# A nanobody against a Thermomonosporaceae HEAT repeat protein

The target was a HEAT repeat domain-containing protein from Thermomonosporaceae, or possibly a single domain of it.

Target sequence: MPEPRFARALERMRSQDPAEREKGFDFLREHADSYVDDLITAFTQEPDPDFRCLLLELIAEARDPRALPVLTRHLDTPDPDDPLQFWAVRGLEMLDTPEAHRALTQARAQGLIL

The site was largely helical, and the binder was a nanobody of 126 residues.

Starting nanobody: QVQLVESGGGLVQAGGSLRLSCAASGRTAGIGGMGWYRQAPGKQRELVAAISKLGTINYGDFVKGRFTISRGNAKNTVYLQMNSLSVEDTAVYYCAAAYGAAAVGLAGDPDAYDYWGQGTQVTVSS

Predicted structure:
Amino acid sequence: MPEPRFARALERMRSQDPAEREKGFDFLREHADSYVDDLITAFTQEPDPDFRCLLLELIAEARDPRALPVLTRHLDTPDPDDPLQFWAVRGLEMLDTPEAHRALTQARAQGLIL
Amino acid sequence: QVQLVESGGGLVQAGGSLRLSCAASGRTAGIGGMGWYRQAPGKQRELVAAISKLGTINYGDFVKGRFTISRGNAKNTVYLQMNSLSVEDTAVYYCAAAYGAAAVGLAGDPDAYDYWGQGTQVTVSS
Repeated sequence: MPEPRFARALERMRSQDPAEREKGFDFLREHADSYVDDLITAFTQEPDPDFRCLLLELIAEARDPRALPVLTRHLDTPDPDDPLQFWAVRGLEMLDTPEAHRALTQARAQGLIL
Repeated sequence: QVQLVESGGGLVQAGGSLRLSCAASGRTAGIGGMGWYRQAPGKQRELVAAISKLGTINYGDFVKGRFTISRGNAKNTVYLQMNSLSVEDTAVYYCAAAYGAAAVGLAGDPDAYDYWGQGTQVTVSS
């Protein structure tokens, strides 16, 4: 079961009121390192492309090594304008571990990213 | 490599109206927040209006309901409707864009923006 404050913040991000969406997003951004597993689970289960992009942005902001697999998985895309690839690259850069650097180097060598 | 192109500036009489447009082009993936800043000679660049990826809007205090920011259909275009213009509104107006959803929450901080346009001159004559 996801933590209740996480679930509430996520629900706010779906509100029709922009101010409520921002409250939910800002709470999760400020506390992203506390909700890494919940964020990854929510991202994996999310069907809406725009909402997936918000979740991956939050995962990148957490700067937590647990995100390495999900970020690395989104380096390989047929669409070079895919915002998920943008956040995957940026998230690996922000993570700044040897493993993240190797993933970026390999993706560049394969022509998947610049 | 995102380019921001402003248009719609020019000369207008006090009390008049002007509509500025800004379009982002290039690799716009990740662009979320967009906004307008202005800079008059001898003054620091200041926030005019910003709109977030999430739809929140912030205005500079001097706007006082006279200007309205809006977003175009493609979401990579932002507009500024400027009404009731006065001589104090004379400045170069810059379009700015930032990555991600959180950038507009820091709309008063120009360092939060990743890309800037070249600016368009607005001159209000008395």

On the target, one helical stretch contributed Pro18, Ala19, Arg21, Glu22, Phe25, Asp26 and Arg29, another Cys53, Leu54 and Glu57, and a third Pro83, Phe86, Trp87 and Arg90. Loops supplied Asp81, Asp82 and Leu114. Numbering is sequential along each chain, with no antibody scheme, and both partners happen to have a Leu54.

All structures and changes in binding were computed, and none was measured. Each mutant was made from, and compared with, the best design so far, called the incumbent.

## 1. Ala102Thr

Predicted binding after Ala102Thr was about the same, so the starting design remained the incumbent. This CDR3 alanine rested against target Phe25, and threonine did likewise. The added hydroxyl and methyl groups apparently found room but nothing useful to do.

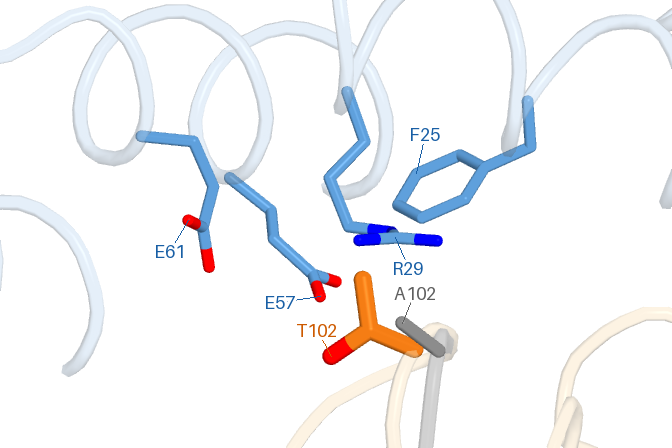
Ala102Thr, with the old side chain gray, the new one orange, and target Phe25, Arg29, Glu57 and Glu61 blue. The close-ups each come from a single predicted structure, whose polar contacts are dashed; the discussion ignores those that don't recur across predictions.

## 2. Ala102Lys + Ala103Arg

Taken together, Ala102Lys + Ala103Arg appeared to favor modelled binding, and this CDR3 mutant became the incumbent. Lys102 only grazed target Phe25 and Glu57, where alanine had packed against Phe25. Position 103, previously without a lasting contact, now lay against target Glu22 and formed a salt bridge with Asp26. Positive charge plausibly suited this acidic patch, though neither mutation was tested alone.

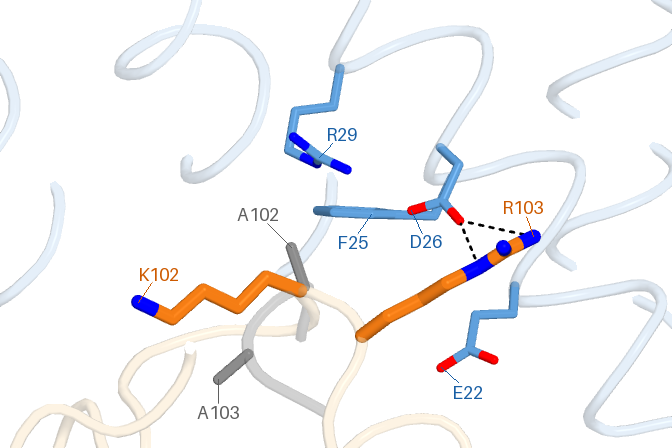
Ala102Lys + Ala103Arg beside target Glu22, Phe25, Asp26 and Arg29.

## 3. Lys53Ala + Leu54Ile

Per the model, Lys53Ala + Leu54Ile moved binding neither up nor down appreciably, and the incumbent stayed. In CDR2, shortening Lys53 removed its contact with target Leu54. The new isoleucine also lost that leucine, but kept the backbone hydrogen bond to target Arg21 and the packing against Arg21, Glu22 and Phe25. Contact with target Leu54 therefore looked dispensable.

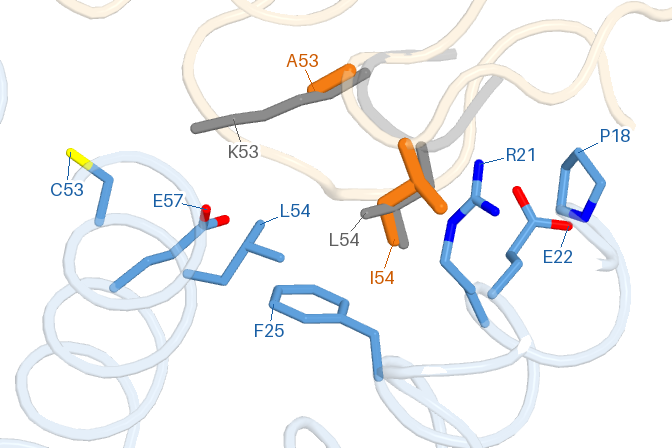
Lys53Ala + Leu54Ile among target residues including Arg21, Glu22, Phe25 and Leu54.

## 4. Thr56Arg + Gly100Lys

Versus the incumbent, Thr56Arg + Gly100Lys was predicted to be much the weaker binder and was dropped. CDR2 Thr56 had packed against target Glu22 and hydrogen-bonded to it, while CDR3 Gly100 had brushed target Glu57 and Trp87. The mutant could not be placed reliably. Long side chains may have crowded the interface despite the attractive acids nearby.

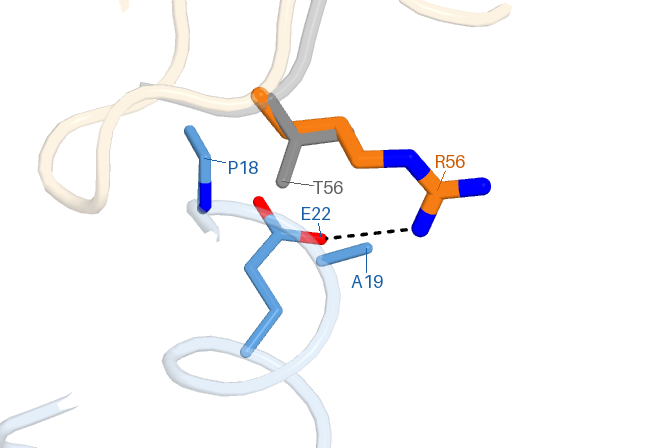
The Thr56Arg mutation with target Pro18, Ala19 and Glu22.

## 5. Ala29Arg

Ala29Arg made the nanobody bind far worse in the prediction and was not kept. This CDR1 alanine had lightly touched target Asp81, Asp82, Pro83 and Phe86. Arginine looks a natural partner for the aspartates, yet no dependable binding mode emerged. Lack of room is a reasonable inference.

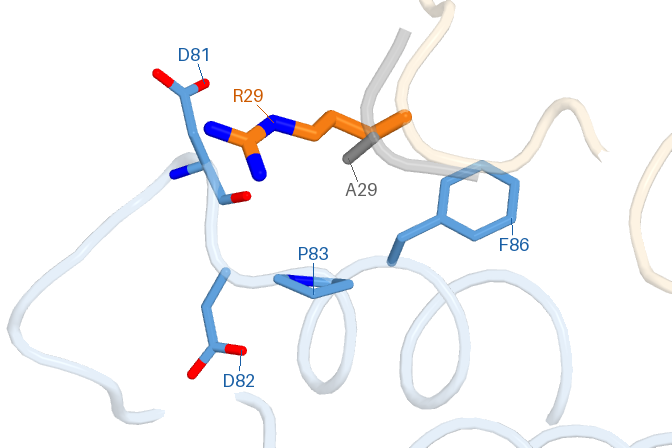
Ala29Arg near target Asp81, Asp82, Pro83 and Phe86.

## 6. Tyr99Gln + Gly100Met

Carrying Tyr99Gln + Gly100Met, the nanobody formed a far weaker computed interaction, and the incumbent stood. CDR3 Tyr99 had lain against target Phe86 and Arg90, whereas glutamine held on to neither. Met100 reached target Phe86 and Trp87, but neighboring Ala101 lost its packing with target Phe25 and its backbone hydrogen bond to Glu57, and binder Lys53 left target Leu54. New contacts, including a salt bridge from binder Lys75 to target Asp50, evidently did not compensate.

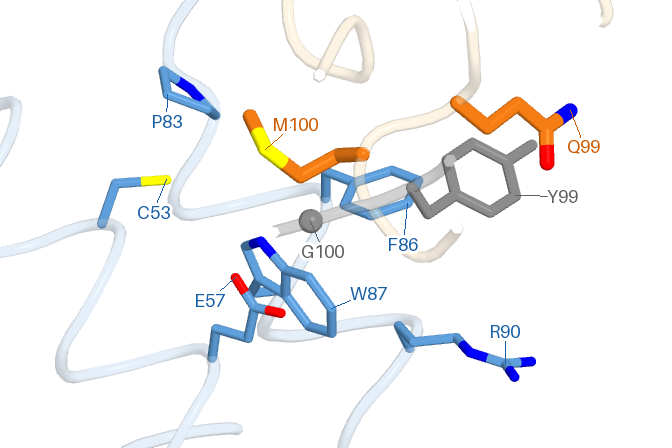
Tyr99Gln + Gly100Met with target residues including Glu57, Phe86, Trp87 and Arg90.

## 7. Ser52Arg + Leu54Glu

Expected binding after Ser52Arg + Leu54Glu was far weaker, and the pair was discarded. In CDR2, Ser52 had hydrogen-bonded to target Glu22, and the leucine had nestled among target Arg21, Glu22, Phe25 and Leu54. The mutant's placement was uncertain. A carboxylate between hydrophobic groups and another glutamate would probably be costly, as might arginine's bulk.

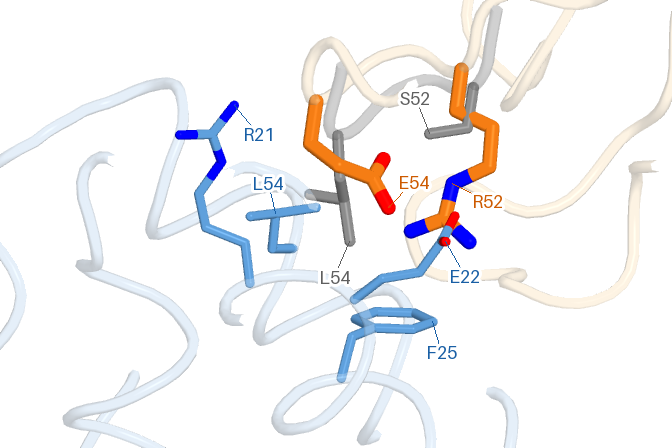
Ser52Arg + Leu54Glu laid onto the earlier design's pose, with target Arg21, Glu22, Phe25 and Leu54.

## 8. Lys102Gly + Gly105Asp

As a pair, Lys102Gly + Gly105Asp appeared neutral for predicted binding, leaving the incumbent in place. Gly102 skimmed target Phe25 and Glu57 as lysine had, along with Arg29, and position 105 stayed clear of the target. Binder Arg103 lost its contact with target Glu22 and its salt bridge to Asp26, suggesting that the bridge was not essential.

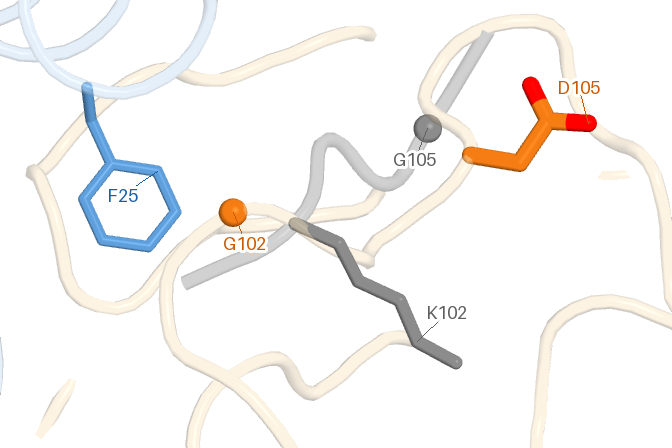
Lys102Gly + Gly105Asp with target Phe25.

## 9. Thr56Arg

Per the model, Thr56Arg alone sent binding sharply downward, and it was rejected. Threonine's packing and hydrogen bond with target Glu22 gave way to a complex with no trustworthy arrangement, perhaps because arginine was too long for the space. This mutation could account for the fourth mutant's loss by itself, leaving the effect of Gly100Lys unknown.

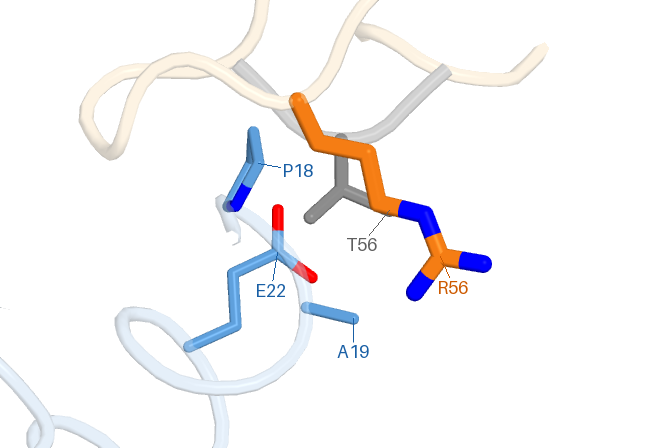
Thr56Arg beside target Pro18, Ala19 and Glu22.

## 10. Arg103Ala + Leu106Ser

Against the incumbent, Arg103Ala + Leu106Ser was probably the stronger binder as modelled, and it took over. Restoring alanine at 103 gave up the salt bridge to target Asp26 but preserved packing against Glu22. CDR3 position 106 had no stable contact before or after, while binder Arg27 gained one with target Leu114. These contacts do not clearly explain the gain. Lys102 was carried forward alongside Ser106.

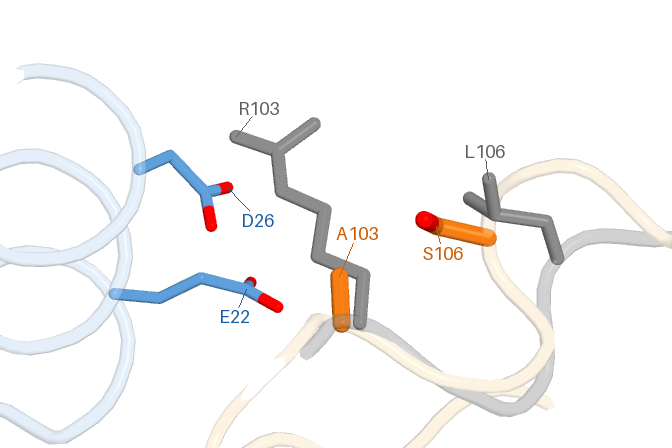
Arg103Ala + Leu106Ser with target Glu22 and Asp26.

## 11. Gly55Ile

Gly55Ile was predicted to make the nanobody bind far worse and was set aside. The CDR2 glycine had sat just within reach of target Pro18 and Arg21, and with isoleucine the model settled on no convincing complex. A branched side chain could have crowded the helix or strained a loop shape that glycine adopts easily.

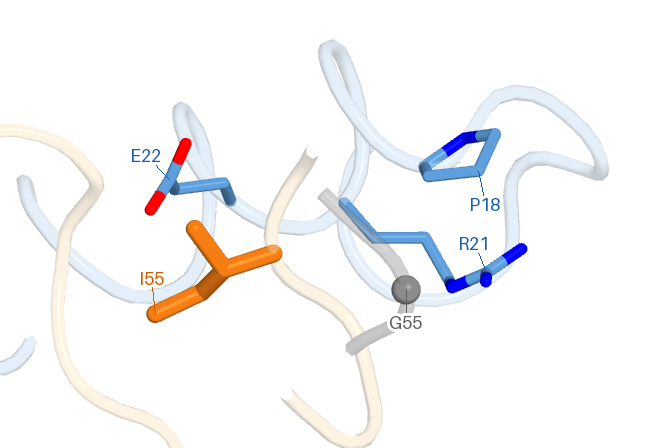
Gly55Ile laid onto the earlier design's pose, with target Pro18, Arg21 and Glu22.

## 12. Tyr99Arg

With Tyr99Arg, the computed interaction was far weaker than the incumbent's, so tyrosine stayed. It had packed against target Phe86, Trp87 and Arg90. Arginine kept only the Phe86 packing and brought its positive charge close to Arg90. Binder Arg27 also lost target Leu114, and binder Thr56 its packing with target Pro18 and Glu22. Repulsion probably compounded the loss of the aromatic ring, which the earlier glutamine had also lacked.

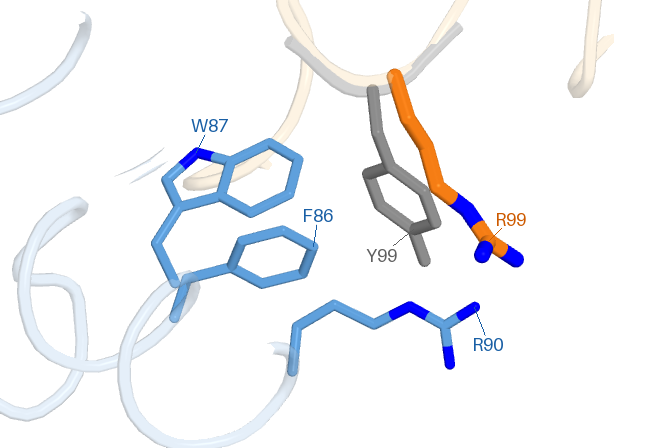
Tyr99Arg beside target Phe86, Trp87 and Arg90.

## 13. Ala29Asn + Gly100Tyr

Modelled binding after Ala29Asn + Gly100Tyr was far weaker, and neither mutation was retained. Binder Ala29 had rested on target Asp81, and Gly100 had grazed target Glu57 and Trp87. No reliable pose remained to inspect. Both positions had been enlarged in earlier losing mutants, so crowding at either was plausible.

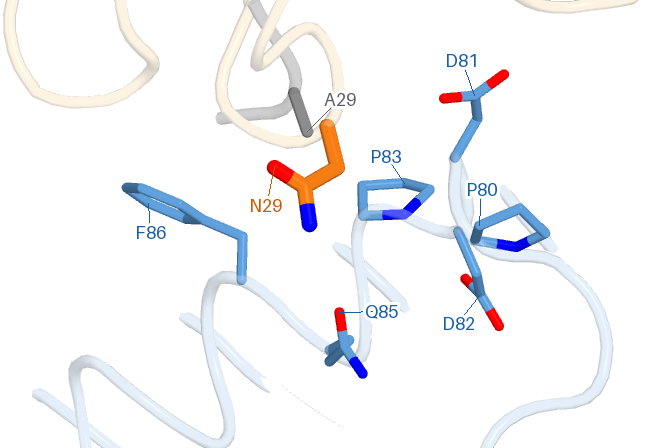
The Ala29Asn mutation with target residues including Asp81, Asp82, Pro83 and Phe86.

## 14. Ala107Leu

Taken on its own, Ala107Leu appeared to favor predicted binding and gave the new incumbent. Neither residue at this CDR3 position made lasting contact with the target. Elsewhere, binder Val104 gained a backbone hydrogen bond to target Glu22, while binder Tyr99 lost its packing against target Trp87. Leucine may have acted indirectly, by adjusting the shape of the loop.

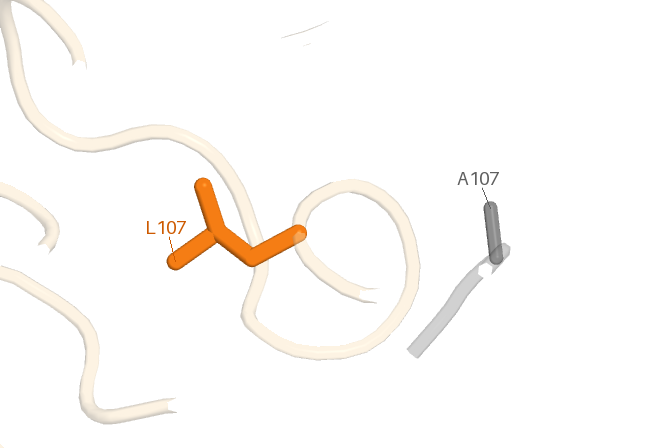
Ala107Leu, with the old binder laid onto the new pose and no target residue close enough to draw.

## 15. Lys53Phe + Gly100Ser

Per the model, binding after Lys53Phe + Gly100Ser fell steeply, and the incumbent held. Binder Lys53 had leaned on target Leu54, with Gly100 just touching target Glu57 and Trp87. The mutant had no well-defined placement. Even serine may have been too much at 100, but phenylalanine at 53 could equally have been responsible.

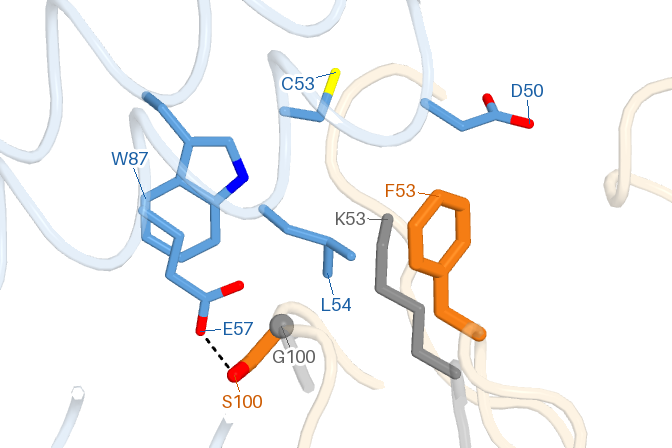
Lys53Phe + Gly100Ser with target Asp50, Cys53, Leu54, Glu57 and Trp87.

## 16. Thr56Ala + Gly105Ile

Thr56Ala + Gly105Ile was predicted to be about as good a binder as the incumbent and did not replace it. Ala56 kept threonine's contact with target Pro18 but lost the packing and hydrogen bond with Glu22, against which binder Val104 now packed. Position 105 remained off the interface. The hydroxyl thus seemed expendable here, supporting size as the trouble with arginine at 56.

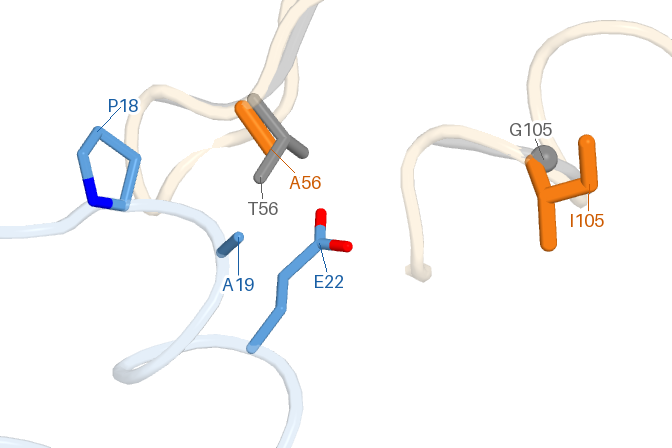
Thr56Ala + Gly105Ile with target Pro18, Ala19 and Glu22.

## 17. Ala101His + Ala103Arg

Ala101His + Ala103Arg made the nanobody bind worse in the calculation and was dropped. His101 preserved alanine's packing with target Phe25 and backbone hydrogen bonds to Arg29 and Glu57, adding packing and a hydrogen bond with Glu22. Arg103 exchanged contact with target Glu22 for a salt bridge to Asp26, and binder Lys53 paired with target Glu57. The richer contacts do not explain the loss, although stripping water from polar groups can cost more than their new bonds repay.

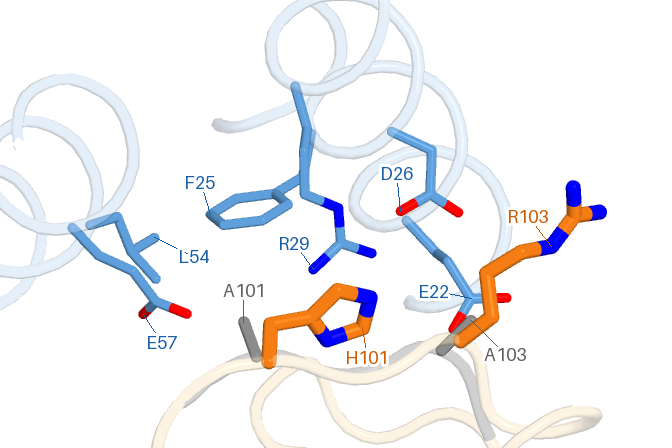
Ala101His + Ala103Arg among target residues including Glu22, Phe25, Asp26, Arg29 and Glu57.

## 18. Ser52Asp + Thr56Val

Carrying Ser52Asp + Thr56Val, the nanobody formed a far weaker predicted interaction, and the incumbent remained. Ser52 had brushed target Glu22, but aspartate made no stable contact. Val56 still lay against target Pro18 and Glu22, without the hydrogen bond. Binder Lys53 lost target Leu54, and binder Leu54 its packing with target Arg21 and Glu22. Since losing the hydroxyl at 56 had been tolerated, repulsion between Asp52 and target Glu22 is the likelier cause, though it was not isolated.

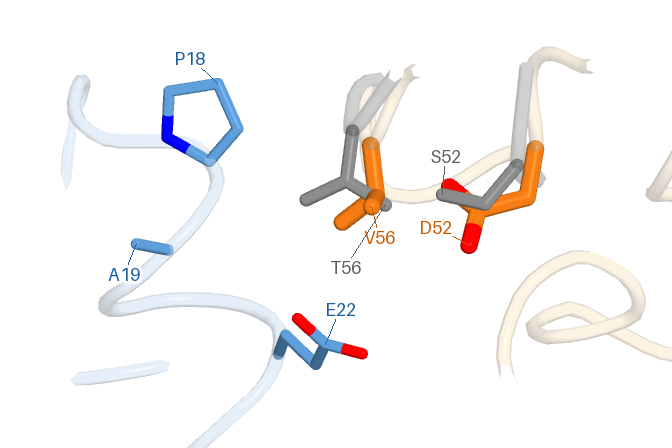
Ser52Asp + Thr56Val beside target Pro18, Ala19 and Glu22.

## 19. Leu54Phe + Gly55Tyr

Computed binding after Leu54Phe + Gly55Tyr was weaker, and the pair was not adopted. Phenylalanine retained leucine's packing against target Arg21, Glu22, Phe25 and Leu54, but the backbone hydrogen bond to Arg21 disappeared. Tyr55 lost glycine's light contacts, while binder Thr56 picked up target Ala19. The larger residues may have shifted the CDR2 backbone.

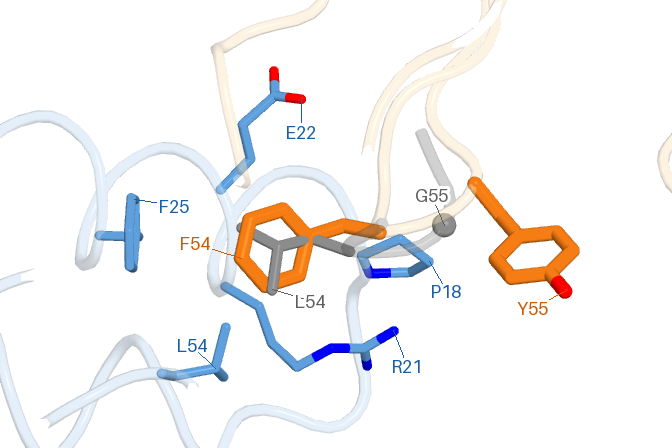
Leu54Phe + Gly55Tyr with target Pro18, Arg21, Glu22, Phe25 and Leu54.

## The final design and the target's preferences

The best design was the fourteenth mutant, which differed from the start by Ala102Lys + Leu106Ser + Ala107Leu. It was predicted to bind far better than the starting nanobody, with a confidently modelled interface.

Final nanobody: QVQLVESGGGLVQAGGSLRLSCAASGRTAGIGGMGWYRQAPGKQRELVAAISKLGTINYGDFVKGRFTISRGNAKNTVYLQMNSLSVEDTAVYYCAAAYGAKAVGSLGDPDAYDYWGQGTQVTVSS

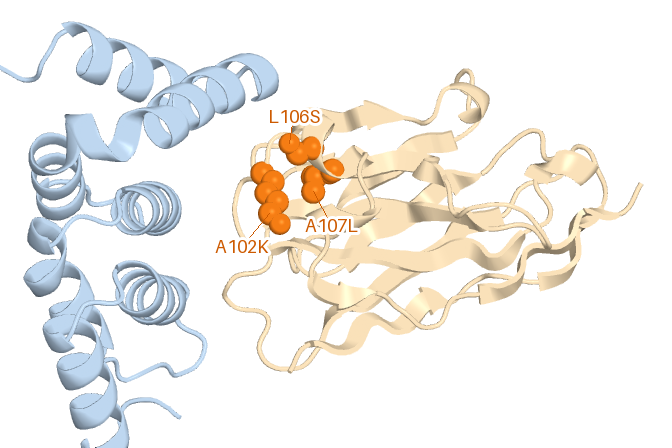
The whole final complex, with the target pale blue, the binder pale orange and side chains that differ from the start as orange spheres.

The predictions favored a close fit of mostly small or nonpolar side chains, supported by backbone hydrogen bonds. In CDR2, that meant an aliphatic residue at 54 against target Phe25, its backbone bonded to Arg21, with serine at 52, glycine at 55 and something small at 56. In CDR3, they favored tyrosine at 99 against target Phe86, glycine at 100, and alanine at 101, whose backbone engaged target Arg29 and Glu57. Binder Ala103 and the Val104 backbone met target Glu22, while CDR1 Ala29 rested on target Asp81.

Binder positions 102 and 105 looked tolerant, and leucine was preferred at 107 despite lying off the interface. The predictions argued against arginine at 29, 56 or 99 and bulk at 55. On the evidence of paired mutations only, they also disfavored replacing Gly100 or placing acids at 52 or 54. Although the site was rich in acidic residues, preserving the fit appeared to matter more than adding salt bridges.